# Editing a nanobody against an anti-sigma factor antagonist

The surface covered by the nanobody lay on an anti-sigma factor antagonist from unclassified Acidobacteriota. It was mostly helical, with short stretches of loop, and mixed aliphatic side chains with polar and charged ones. No binder described here was made or assayed; all structures and binding effects are computed predictions.

Target sequence: MSLDIKSREERGVTVVVPRGRLTLDYGSRLHDEVKRVVEGGARRVLIDLSAVDYVDSHGLGQMVACQTTLRRHEGQLRFAGLNEKVHRLMEMTSIPRILQFDSDLPTGLSKLAGTA

Starting nanobody: QVQLQESGGGLEQPGGSLRLSCATSGVTFRIFLMGWYRQAPGKQRELVATFFNEAVTYYADFVEGRFTISRDNAKNTVYLQMNGLRPEDTAVYYCHALEELSHTGVLGQYWGQGTQVTVSS

Folding the sequences together gives this model.
Amino acid sequence: MSLDIKSREERGVTVVVPRGRLTLDYGSRLHDEVKRVVEGGARRVLIDLSAVDYVDSHGLGQMVACQTTLRRHEGQLRFAGLNEKVHRLMEMTSIPRILQFDSDLPTGLSKLAGTA
Amino acid sequence: QVQLQESGGGLEQPGGSLRLSCATSGVTFRIFLMGWYRQAPGKQRELVATFFNEAVTYYADFVEGRFTISRDNAKNTVYLQMNGLRPEDTAVYYCHALEELSHTGVLGQYWGQGTQVTVSS
Repeated sequence: MSLDIKSREERGVTVVVPRGRLTLDYGSRLHDEVKRVVEGGARRVLIDLSAVDYVDSHGLGQMVACQTTLRRHEGQLRFAGLNEKVHRLMEMTSIPRILQFDSDLPTGLSKLAGTA
Repeated sequence: QVQLQESGGGLEQPGGSLRLSCATSGVTFRIFLMGWYRQAPGKQRELVATFFNEAVTYYADFVEGRFTISRDNAKNTVYLQMNGLRPEDTAVYYCHALEELSHTGVLGQYWGQGTQVTVSS
């Protein structure tokens, strides 16, 4: 298993799409990509988790670090595309009170595009 | 089976400090994450701080830089250093842990019994 991260623009929102596993083995690659797009001017960021197979505590930490980066730049961050495994993790923790999750990509996109 | 034991609560003056400890035993796999929650009388339990890994922690907004979560891996203990205490911090503080039961992402959830923190008004 590997980790691949790509970004695109849609309706003024930067959509970051990790594919694979968000784990210690892949370092801070998600947070690094978010920092890169924010440095390039992105202020409305959506992370699409639909292709993420597994998240460990380091991966959760990266998600939180991404929010810190966006808050520091007065931007907005949302997450979408929870699979069953990630959804259960969110239910067992207070993470949904910390991060903004939407049930699917179109919902998250509309919320970010509508808040400009 | 994971057991969490909190200690370090007590009565303190406004502006004072306390250090809470959470000792972990009974881990047969590995701890996924640990954190601190609090519950004041008549209120819902709320997240205070979470330790995700060596580089990343989370603090609730109401902490306002006054608390620090830390971990001693050699002792399997997580700490919450609480400075600048306010009467609003009065609550039972609970240690929380998720244990990874297998590499497939199945998690066990555990709570301590709580330690009372009281800050006089």

Numbering is sequential along each chain rather than by an antibody scheme. Target residues are identified as such, and all others belong to the binder. Each round was compared with the parent sequence, the best design up to that point.

## 1. p.Phe52Gly/p.Leu98Tyr

Phe52 in CDR2 rested on target Leu60, Gly61, Val64 and Ile95, while Leu98 in CDR3 met target Met92. The variant was predicted to bind worse, and no reliable pose emerged. Glycine probably left a hydrophobic patch uncovered, although the larger tyrosine may also have interfered.

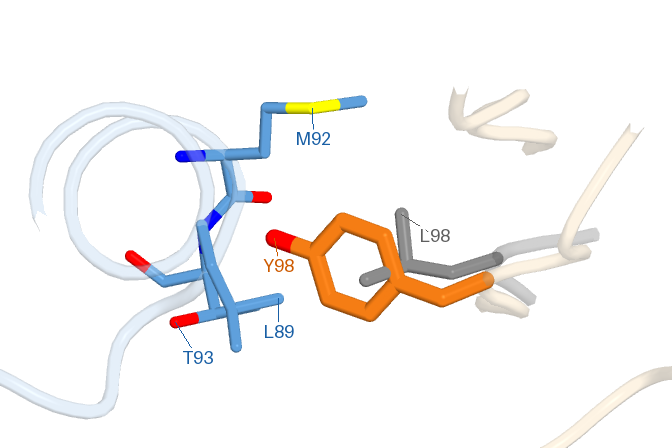
p.Leu98Tyr overlaid on the parent's pose near target Leu89, Met92 and Thr93, with the old side chain gray, the new one orange and target residues blue. Each close-up shows one of several predicted models, with close polar atoms joined by dashes; the text goes by what most predictions agree on, which may be fewer bonds.

## 2. p.Leu33Glu/p.Val56Thr

Leu33 in CDR1 only grazed target Leu60 and Thr93, and Val56 in CDR2 lay against target Gly61. Predicted affinity increased greatly, and both edits entered the parent sequence.

Glu33 packed against target Ser94 and hydrogen-bonded to its side chain and backbone, while Thr56 added contact with target Val64. Framework Tyr37 and Leu47 reached target Arg97, and Phe32 reached target Thr93, though some packing by Tyr37, Phe52 and Tyr58 was lost. A carboxylate suits exposed hydroxyl and amide donors, which plausibly explains the gain, but neither edit was isolated.

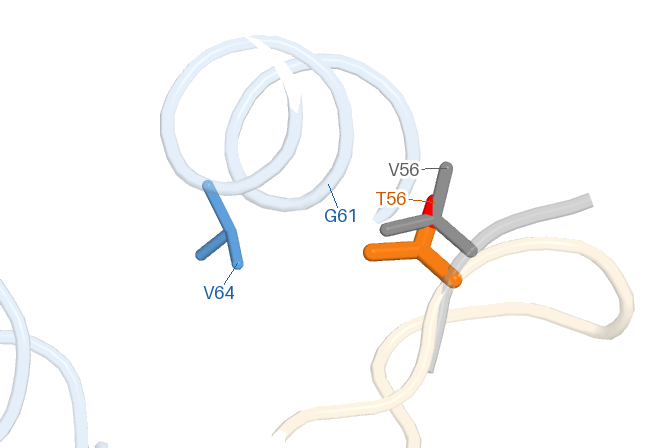
p.Val56Thr beside target Gly61 and Val64.

## 3. p.Phe52Met/p.Thr104Ile

Phe52 now covered target Leu60, Val64, Ile95 and Ile98, with a backbone hydrogen bond to target Ser57. Thr104 in CDR3 brushed target Tyr54 and Lys85. Predicted binding was much weaker, with no dependable pose. Flexible methionine may be a poor substitute for a flat ring on this patch.

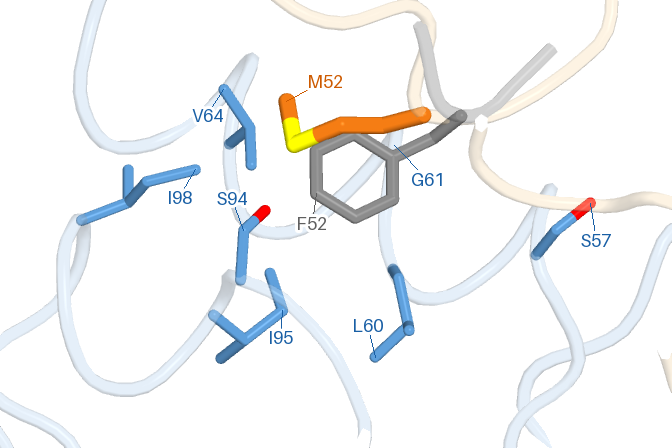
p.Phe52Met overlaid on the parent's pose near target Leu60, Val64, Ile95 and Ile98.

## 4. p.Phe32Glu/p.Leu98Ser/p.His103Phe

Phe32 in CDR1 contacted target Asp56, Ser57, Leu60, Leu89 and Thr93. Leu98 met target Met92 and Thr93, and His103 skimmed target Tyr54. The combination was computed to be highly unfavorable, and its placement was uncertain. Glu32 would bring negative charge beside the target's aspartate and leucines, while Ser98 would offer less nonpolar surface.

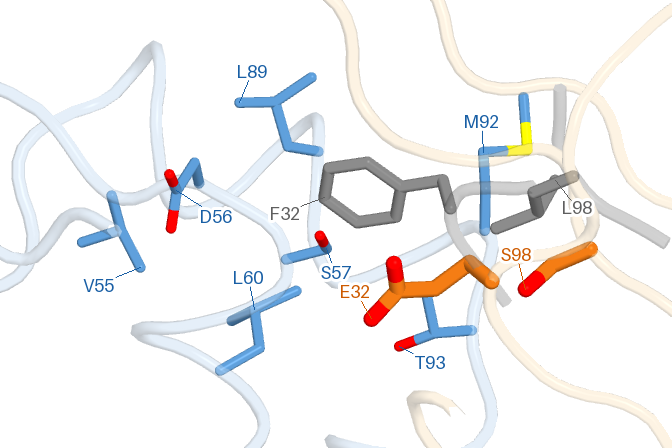
p.Phe32Glu/p.Leu98Ser with target Asp56, Leu60, Leu89 and Met92.

## 5. p.Ile31Asn/p.Phe32Tyr/p.Glu100His

Ile31 and Glu100 lay at the margins, near target Ser57 and Tyr54 respectively, whereas Phe32 sat among the target's leucines. Together the edits were expected to hurt severely, and no convincing complex formed in the model. The site may not accommodate an added hydroxyl, though the peripheral edits could share responsibility.

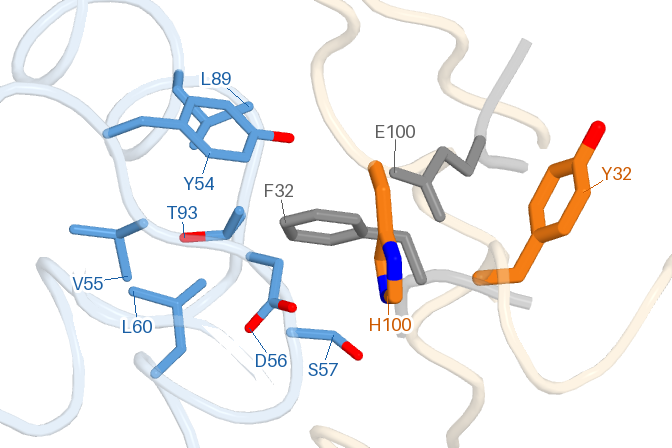
p.Phe32Tyr/p.Glu100His overlaid on the parent's pose near target Tyr54, Asp56, Leu60 and Leu89.

## 6. p.Thr57Tyr/p.His103Lys/p.Gln109Met

Thr57 in CDR2 had no persistent partner, while His103 and Gln109 in CDR3 scarcely reached target Tyr54 and Met92 respectively. This variant was predicted to bind better, and all three edits were carried forward.

Met109 settled against target Met92, whereas Tyr57 still lacked steady contact and Lys103 remained marginal. Replacing a polar amide with a nonpolar chain beside the target's methionine is the likeliest explanation, although it was not examined alone.

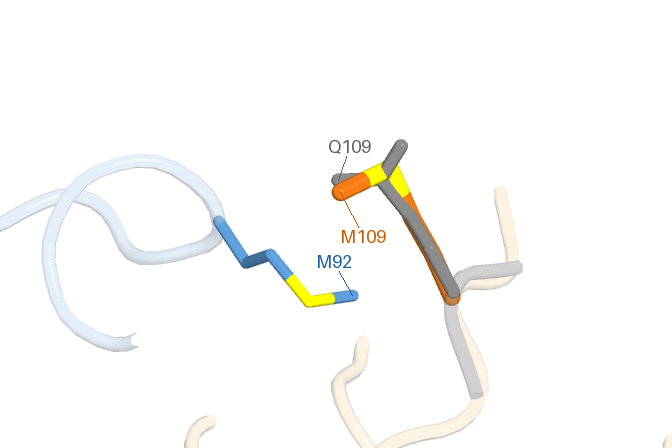
p.Gln109Met beside target Met92.

## 7. p.Glu33Tyr/p.Tyr58Phe/p.Lys103Ser

Glu33 hydrogen-bonded to target Ser94, Tyr58 in CDR2 leaned on target Ile98, and Lys103 grazed target Tyr54. Predicted affinity decreased sharply.

Phe58 and Ser103 kept the old contacts, but Tyr33 lay against target Thr93 without the bonds to target Ser94. Framework packing against target Arg97 also disappeared. These losses apparently outweighed new hydrogen bonds from Asn53 to target His58 and from Thr104 to target Lys85.

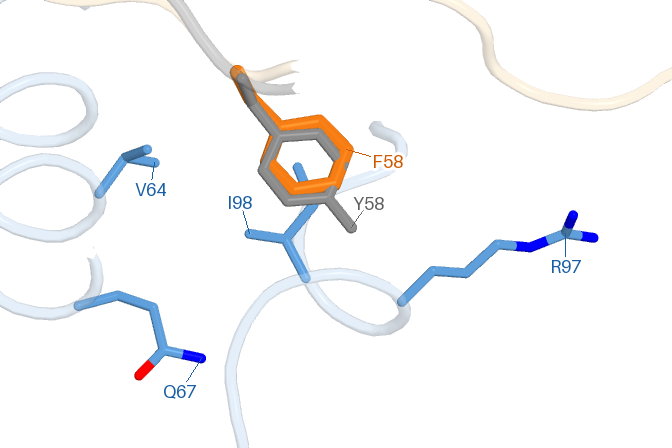
p.Tyr58Phe with target Val64, Gln67, Arg97 and Ile98.

## 8. p.Phe32Trp/p.Leu98Tyr

Besides its packing, Phe32 now made a backbone hydrogen bond to target Ser57, while Leu98 rested on target Thr93. The pair was computed to be strongly unfavorable.

Tyr98 added contact with target Met92, but Trp32 lost target Thr93, and neither it nor Phe52 kept a backbone bond to target Ser57. The bulkier rings may have displaced the loops from their close fit.

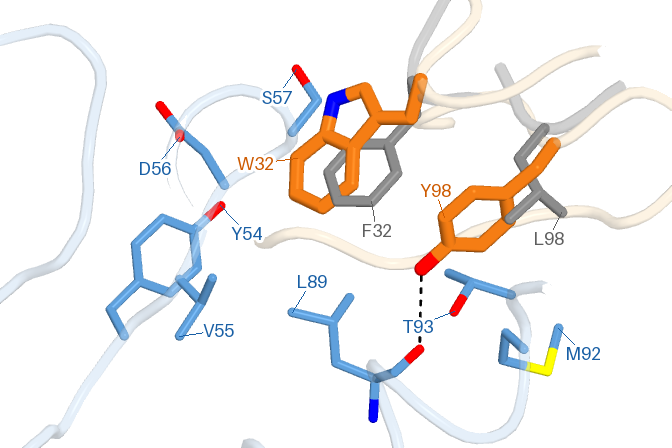
p.Phe32Trp/p.Leu98Tyr with target Asp56, Ser57, Leu89, Met92 and Thr93.

## 9. p.Phe32Lys/p.Asn53Leu/p.Thr104Leu

Phe32 lay against target Leu60 and Leu89. Asn53 in CDR2 lightly touched target Ser57, His58 and Gly61, and Thr104 bordered target Tyr54 and Lys85. The variant was predicted to bind far worse and could not be placed reliably. Although target Asp56 was nearby, lysine probably could not replace the ring's nonpolar packing.

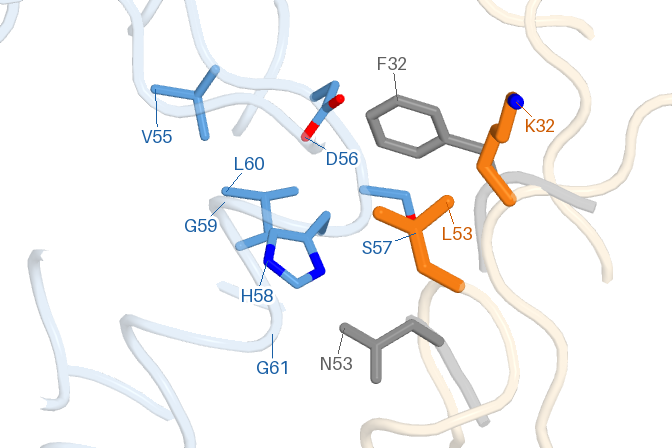
p.Phe32Lys/p.Asn53Leu overlaid on the parent's pose near target Asp56, Ser57, His58 and Leu60.

## 10. p.Phe32Asn/p.Glu33Tyr/p.Leu98Val

Phe32 and Leu98 both contacted target Thr93, next to the bonds between Glu33 and target Ser94. Predicted binding became far weaker, leaving the pose unresolved. Removing the ring and carboxylate while shortening residue 98 presumably stripped this loop of the target of much of its support.

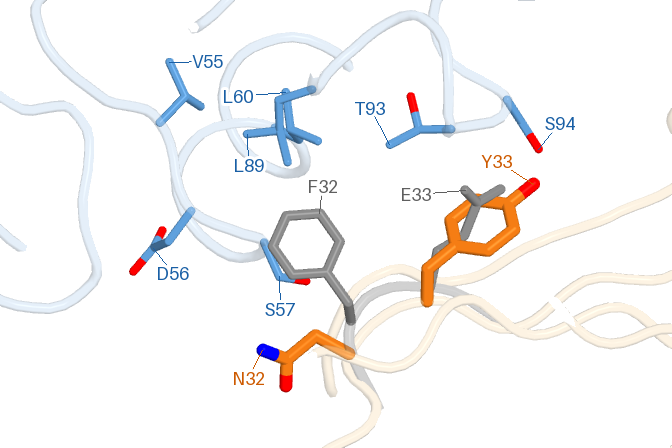
p.Phe32Asn/p.Glu33Tyr overlaid on the parent's pose near target Leu60, Leu89, Thr93 and Ser94.

## 11. p.Phe52Lys/p.Tyr58Met

Both CDR2 rings met target Ile98, with Phe52 extending over target Leu60, Val64 and Ile95. Replacing them was expected to hurt badly, and no trustworthy pose resulted. Burying a lysine charge among aliphatic residues would likely be costly.

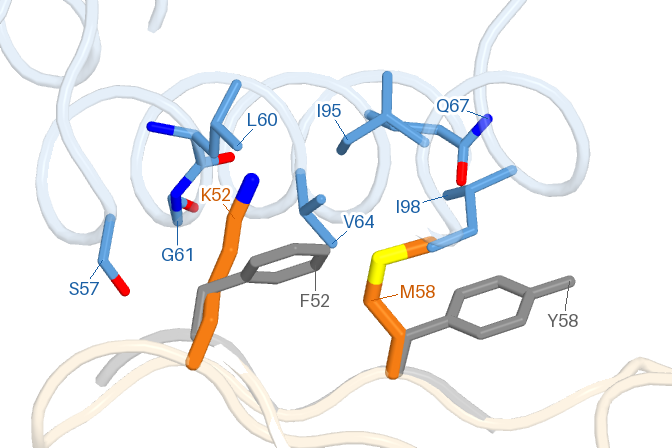
p.Phe52Lys/p.Tyr58Met overlaid on the parent's pose near target Leu60, Val64, Ile95 and Ile98.

## 12. p.Phe52Val/p.Asn53Asp/p.Tyr58Asn

Phe52 and Tyr58 covered the aliphatic patch around target Ile98, and Asn53 sat loosely by target His58. Predicted affinity decreased steeply, without a well-defined complex. Valine is hydrophobic but probably too short to span the patch, and Asn58 would reduce coverage further.

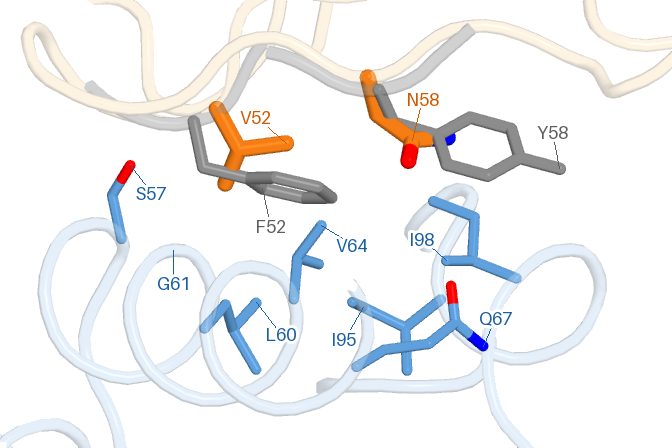
p.Phe52Val/p.Tyr58Asn overlaid on the parent's pose near target Leu60, Val64, Ile95 and Ile98.

## 13. p.Glu33Asp/p.Tyr58Trp/p.Leu107Ser

Glu33 engaged target Ser94, Tyr58 met target Ile98, and Leu107 in CDR3 lay across target Leu89 and Met92. The set was computed to be very unfavorable.

Asp33 preserved the hydrogen bonds and Trp58 the packing, but Ser107 barely reached target Met92. Tyr37 lost its bond to target Ser94, and Phe52 its bond to target Ser57. Glu100 bonded to that serine but approached the like-charged target Asp56. Lost packing and a strained fit may both have contributed; keeping a carboxylate at position 33 was not sufficient.

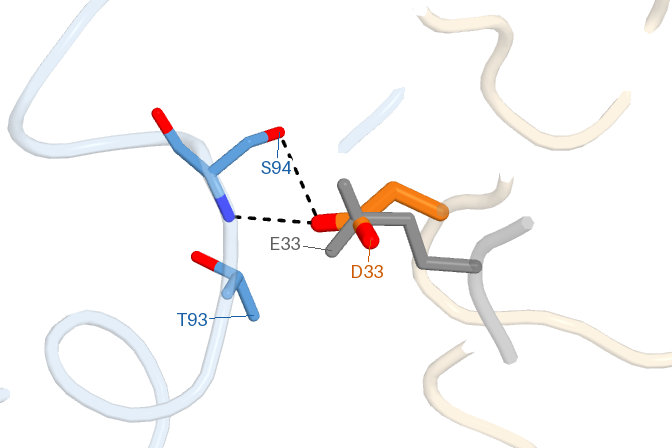
p.Glu33Asp beside target Thr93 and Ser94.

## 14. p.Phe32Leu/p.Glu33Gly/p.Phe52Lys

Phe32 and Phe52 shared target Ser57 and Leu60, while Glu33 held target Ser94. The variant was predicted to bind much worse, and its orientation was uncertain. With both rings and the carboxylate gone, the effect could not be assigned to one edit.

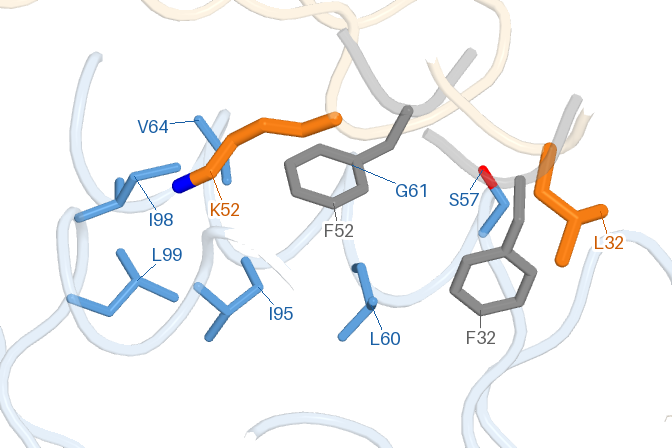
p.Phe52Lys/p.Phe32Leu overlaid on the parent's pose near target Ser57, Leu60, Val64 and Ile95.

## 15. p.Glu33Pro/p.Lys103Arg/p.Gly105Leu

Glu33 was bonded to target Ser94. In CDR3, Lys103 skimmed target Tyr54, with which Gly105 formed a backbone hydrogen bond. Predicted binding was far weaker, and no credible pose was found. Proline cannot reproduce the carboxylate's bonds, and leucine may have obstructed the close approach that glycine allowed.

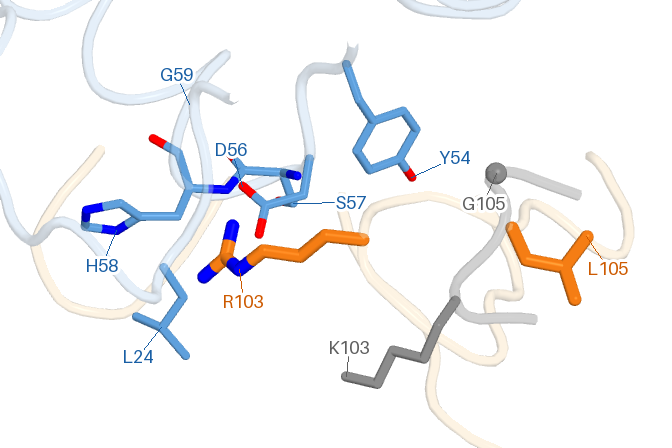
p.Gly105Leu/p.Lys103Arg overlaid on the parent's pose near target Tyr54, Asp56 and Ser57.

## 16. p.Phe52Ile/p.Asn53Pro/p.Met109Gly

Phe52 spanned the aliphatic patch, Asn53 brushed target Ser57, His58 and Gly61, and Met109 met target Met92. These edits were expected to hurt greatly.

Ile52 retained only target Val64, and neither Pro53 nor Gly109 made steady contact. Phe32 also lost target Leu89, and Tyr37 its bond to target Ser94. Reduced nonpolar coverage seems to have loosened the wider interface.

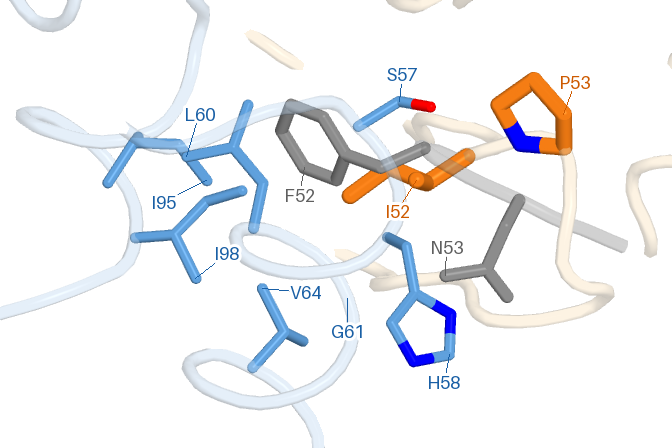
p.Phe52Ile/p.Asn53Pro with target Ser57, His58, Leu60 and Val64.

## 17. p.Glu33Arg/p.Met109Arg

Glu33 hydrogen-bonded to target Ser94, and Met109 packed against target Met92. A large decrease in predicted affinity followed, with no reliable placement. Arginine would replace an acceptor with a donor at the first site and introduce charge into a nonpolar contact at the second.

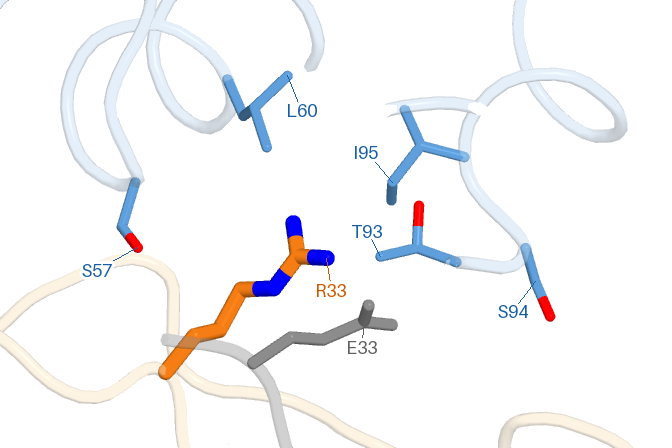
p.Glu33Arg with target Leu60, Thr93, Ser94 and Ile95.

## 18. p.Glu33Leu/p.Leu98Ile/p.Ser102Arg

Glu33 and Leu98 contacted target Ser94 and Thr93 respectively, while Ser102 in CDR3 had no lasting partner. The combination was computed to be highly unfavorable, and the pose was doubtful. Restoring leucine removed the hydrogen-bonding side chain, but the starting design had docked with Leu33, so other edits probably mattered too.

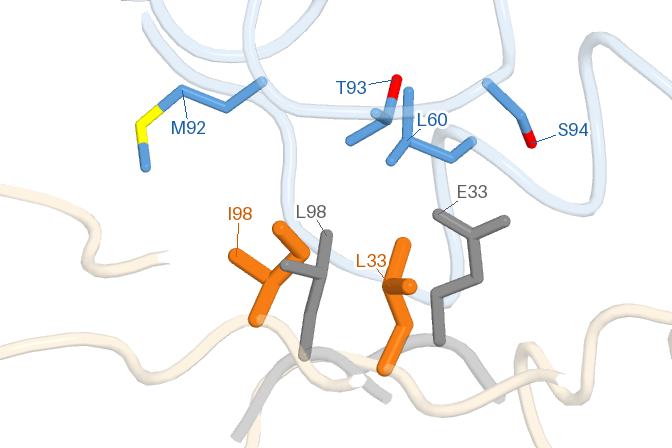
p.Glu33Leu/p.Leu98Ile with target Leu60, Met92, Thr93 and Ser94.

## 19. p.Tyr58Val/p.Leu107Met

Tyr58 rested on target Ile98, and Leu107 bridged target Leu89 and Met92. The variant was predicted to bind far worse.

Val58 reached target Val64 as well as Ile98, and Leu98 gained target Met92. However, Met107 lost target Leu89, Phe52 lost target Val64, and Leu47 lost target Arg97. This modest reshuffling does not clearly explain so large an effect.

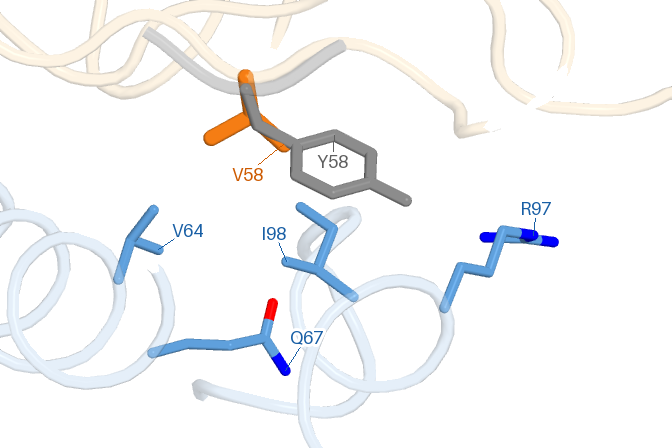
p.Tyr58Val with target Val64, Gln67, Arg97 and Ile98.

## What the predictions favor

The best design came from round 6 and carried p.Leu33Glu/p.Val56Thr/p.Thr57Tyr/p.His103Lys/p.Gln109Met. Its interface was modelled with confidence, and its predicted binding was much stronger than that of the starting nanobody.

Final sequence: QVQLQESGGGLEQPGGSLRLSCATSGVTFRIFEMGWYRQAPGKQRELVATFFNEATYYYADFVEGRFTISRDNAKNTVYLQMNGLRPEDTAVYYCHALEELSKTGVLGMYWGQGTQVTVSS

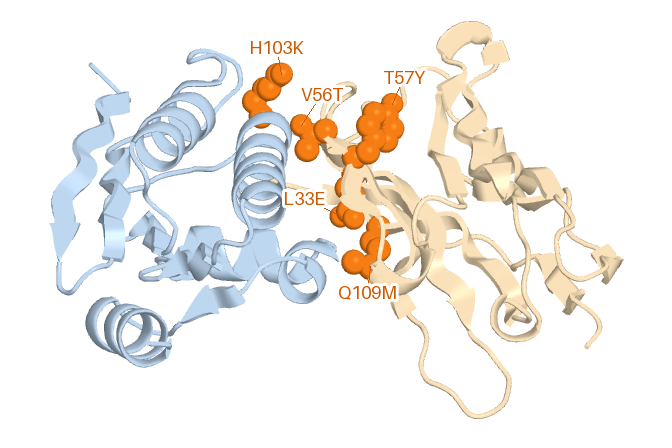
The final complex, with the target pale blue, the binder pale orange and side chains differing from the start as orange spheres.

Because edits always came in groups, preferences at individual positions remain inferences. The predictions favored phenylalanine at position 32, against target Leu60 and Leu89, and at position 52, across target Leu60, Val64, Ile95 and Ile98. Every variant that replaced either ring was predicted to bind worse.

Polar contacts complemented this core. Glutamate was favored at position 33, joining Tyr37 in hydrogen bonding to target Ser94. Framework Asp61 formed a salt bridge with target Arg71, and Leu47 packed against target Ser94, Arg97 and Ile98, although these framework positions were never varied.

Around the core, the favored arrangement placed Thr56 against target Gly61 and Val64, Tyr58 over target Ile98, and compact Gly105 by target Tyr54. Nonpolar Leu98, Leu107 and Met109 covered the target's Leu89, Met92 and Thr93. The predictions argued against charge or reduced bulk on the hydrophobic patches, larger rings at positions 32 and 98, and loss of the glutamate facing target Ser94.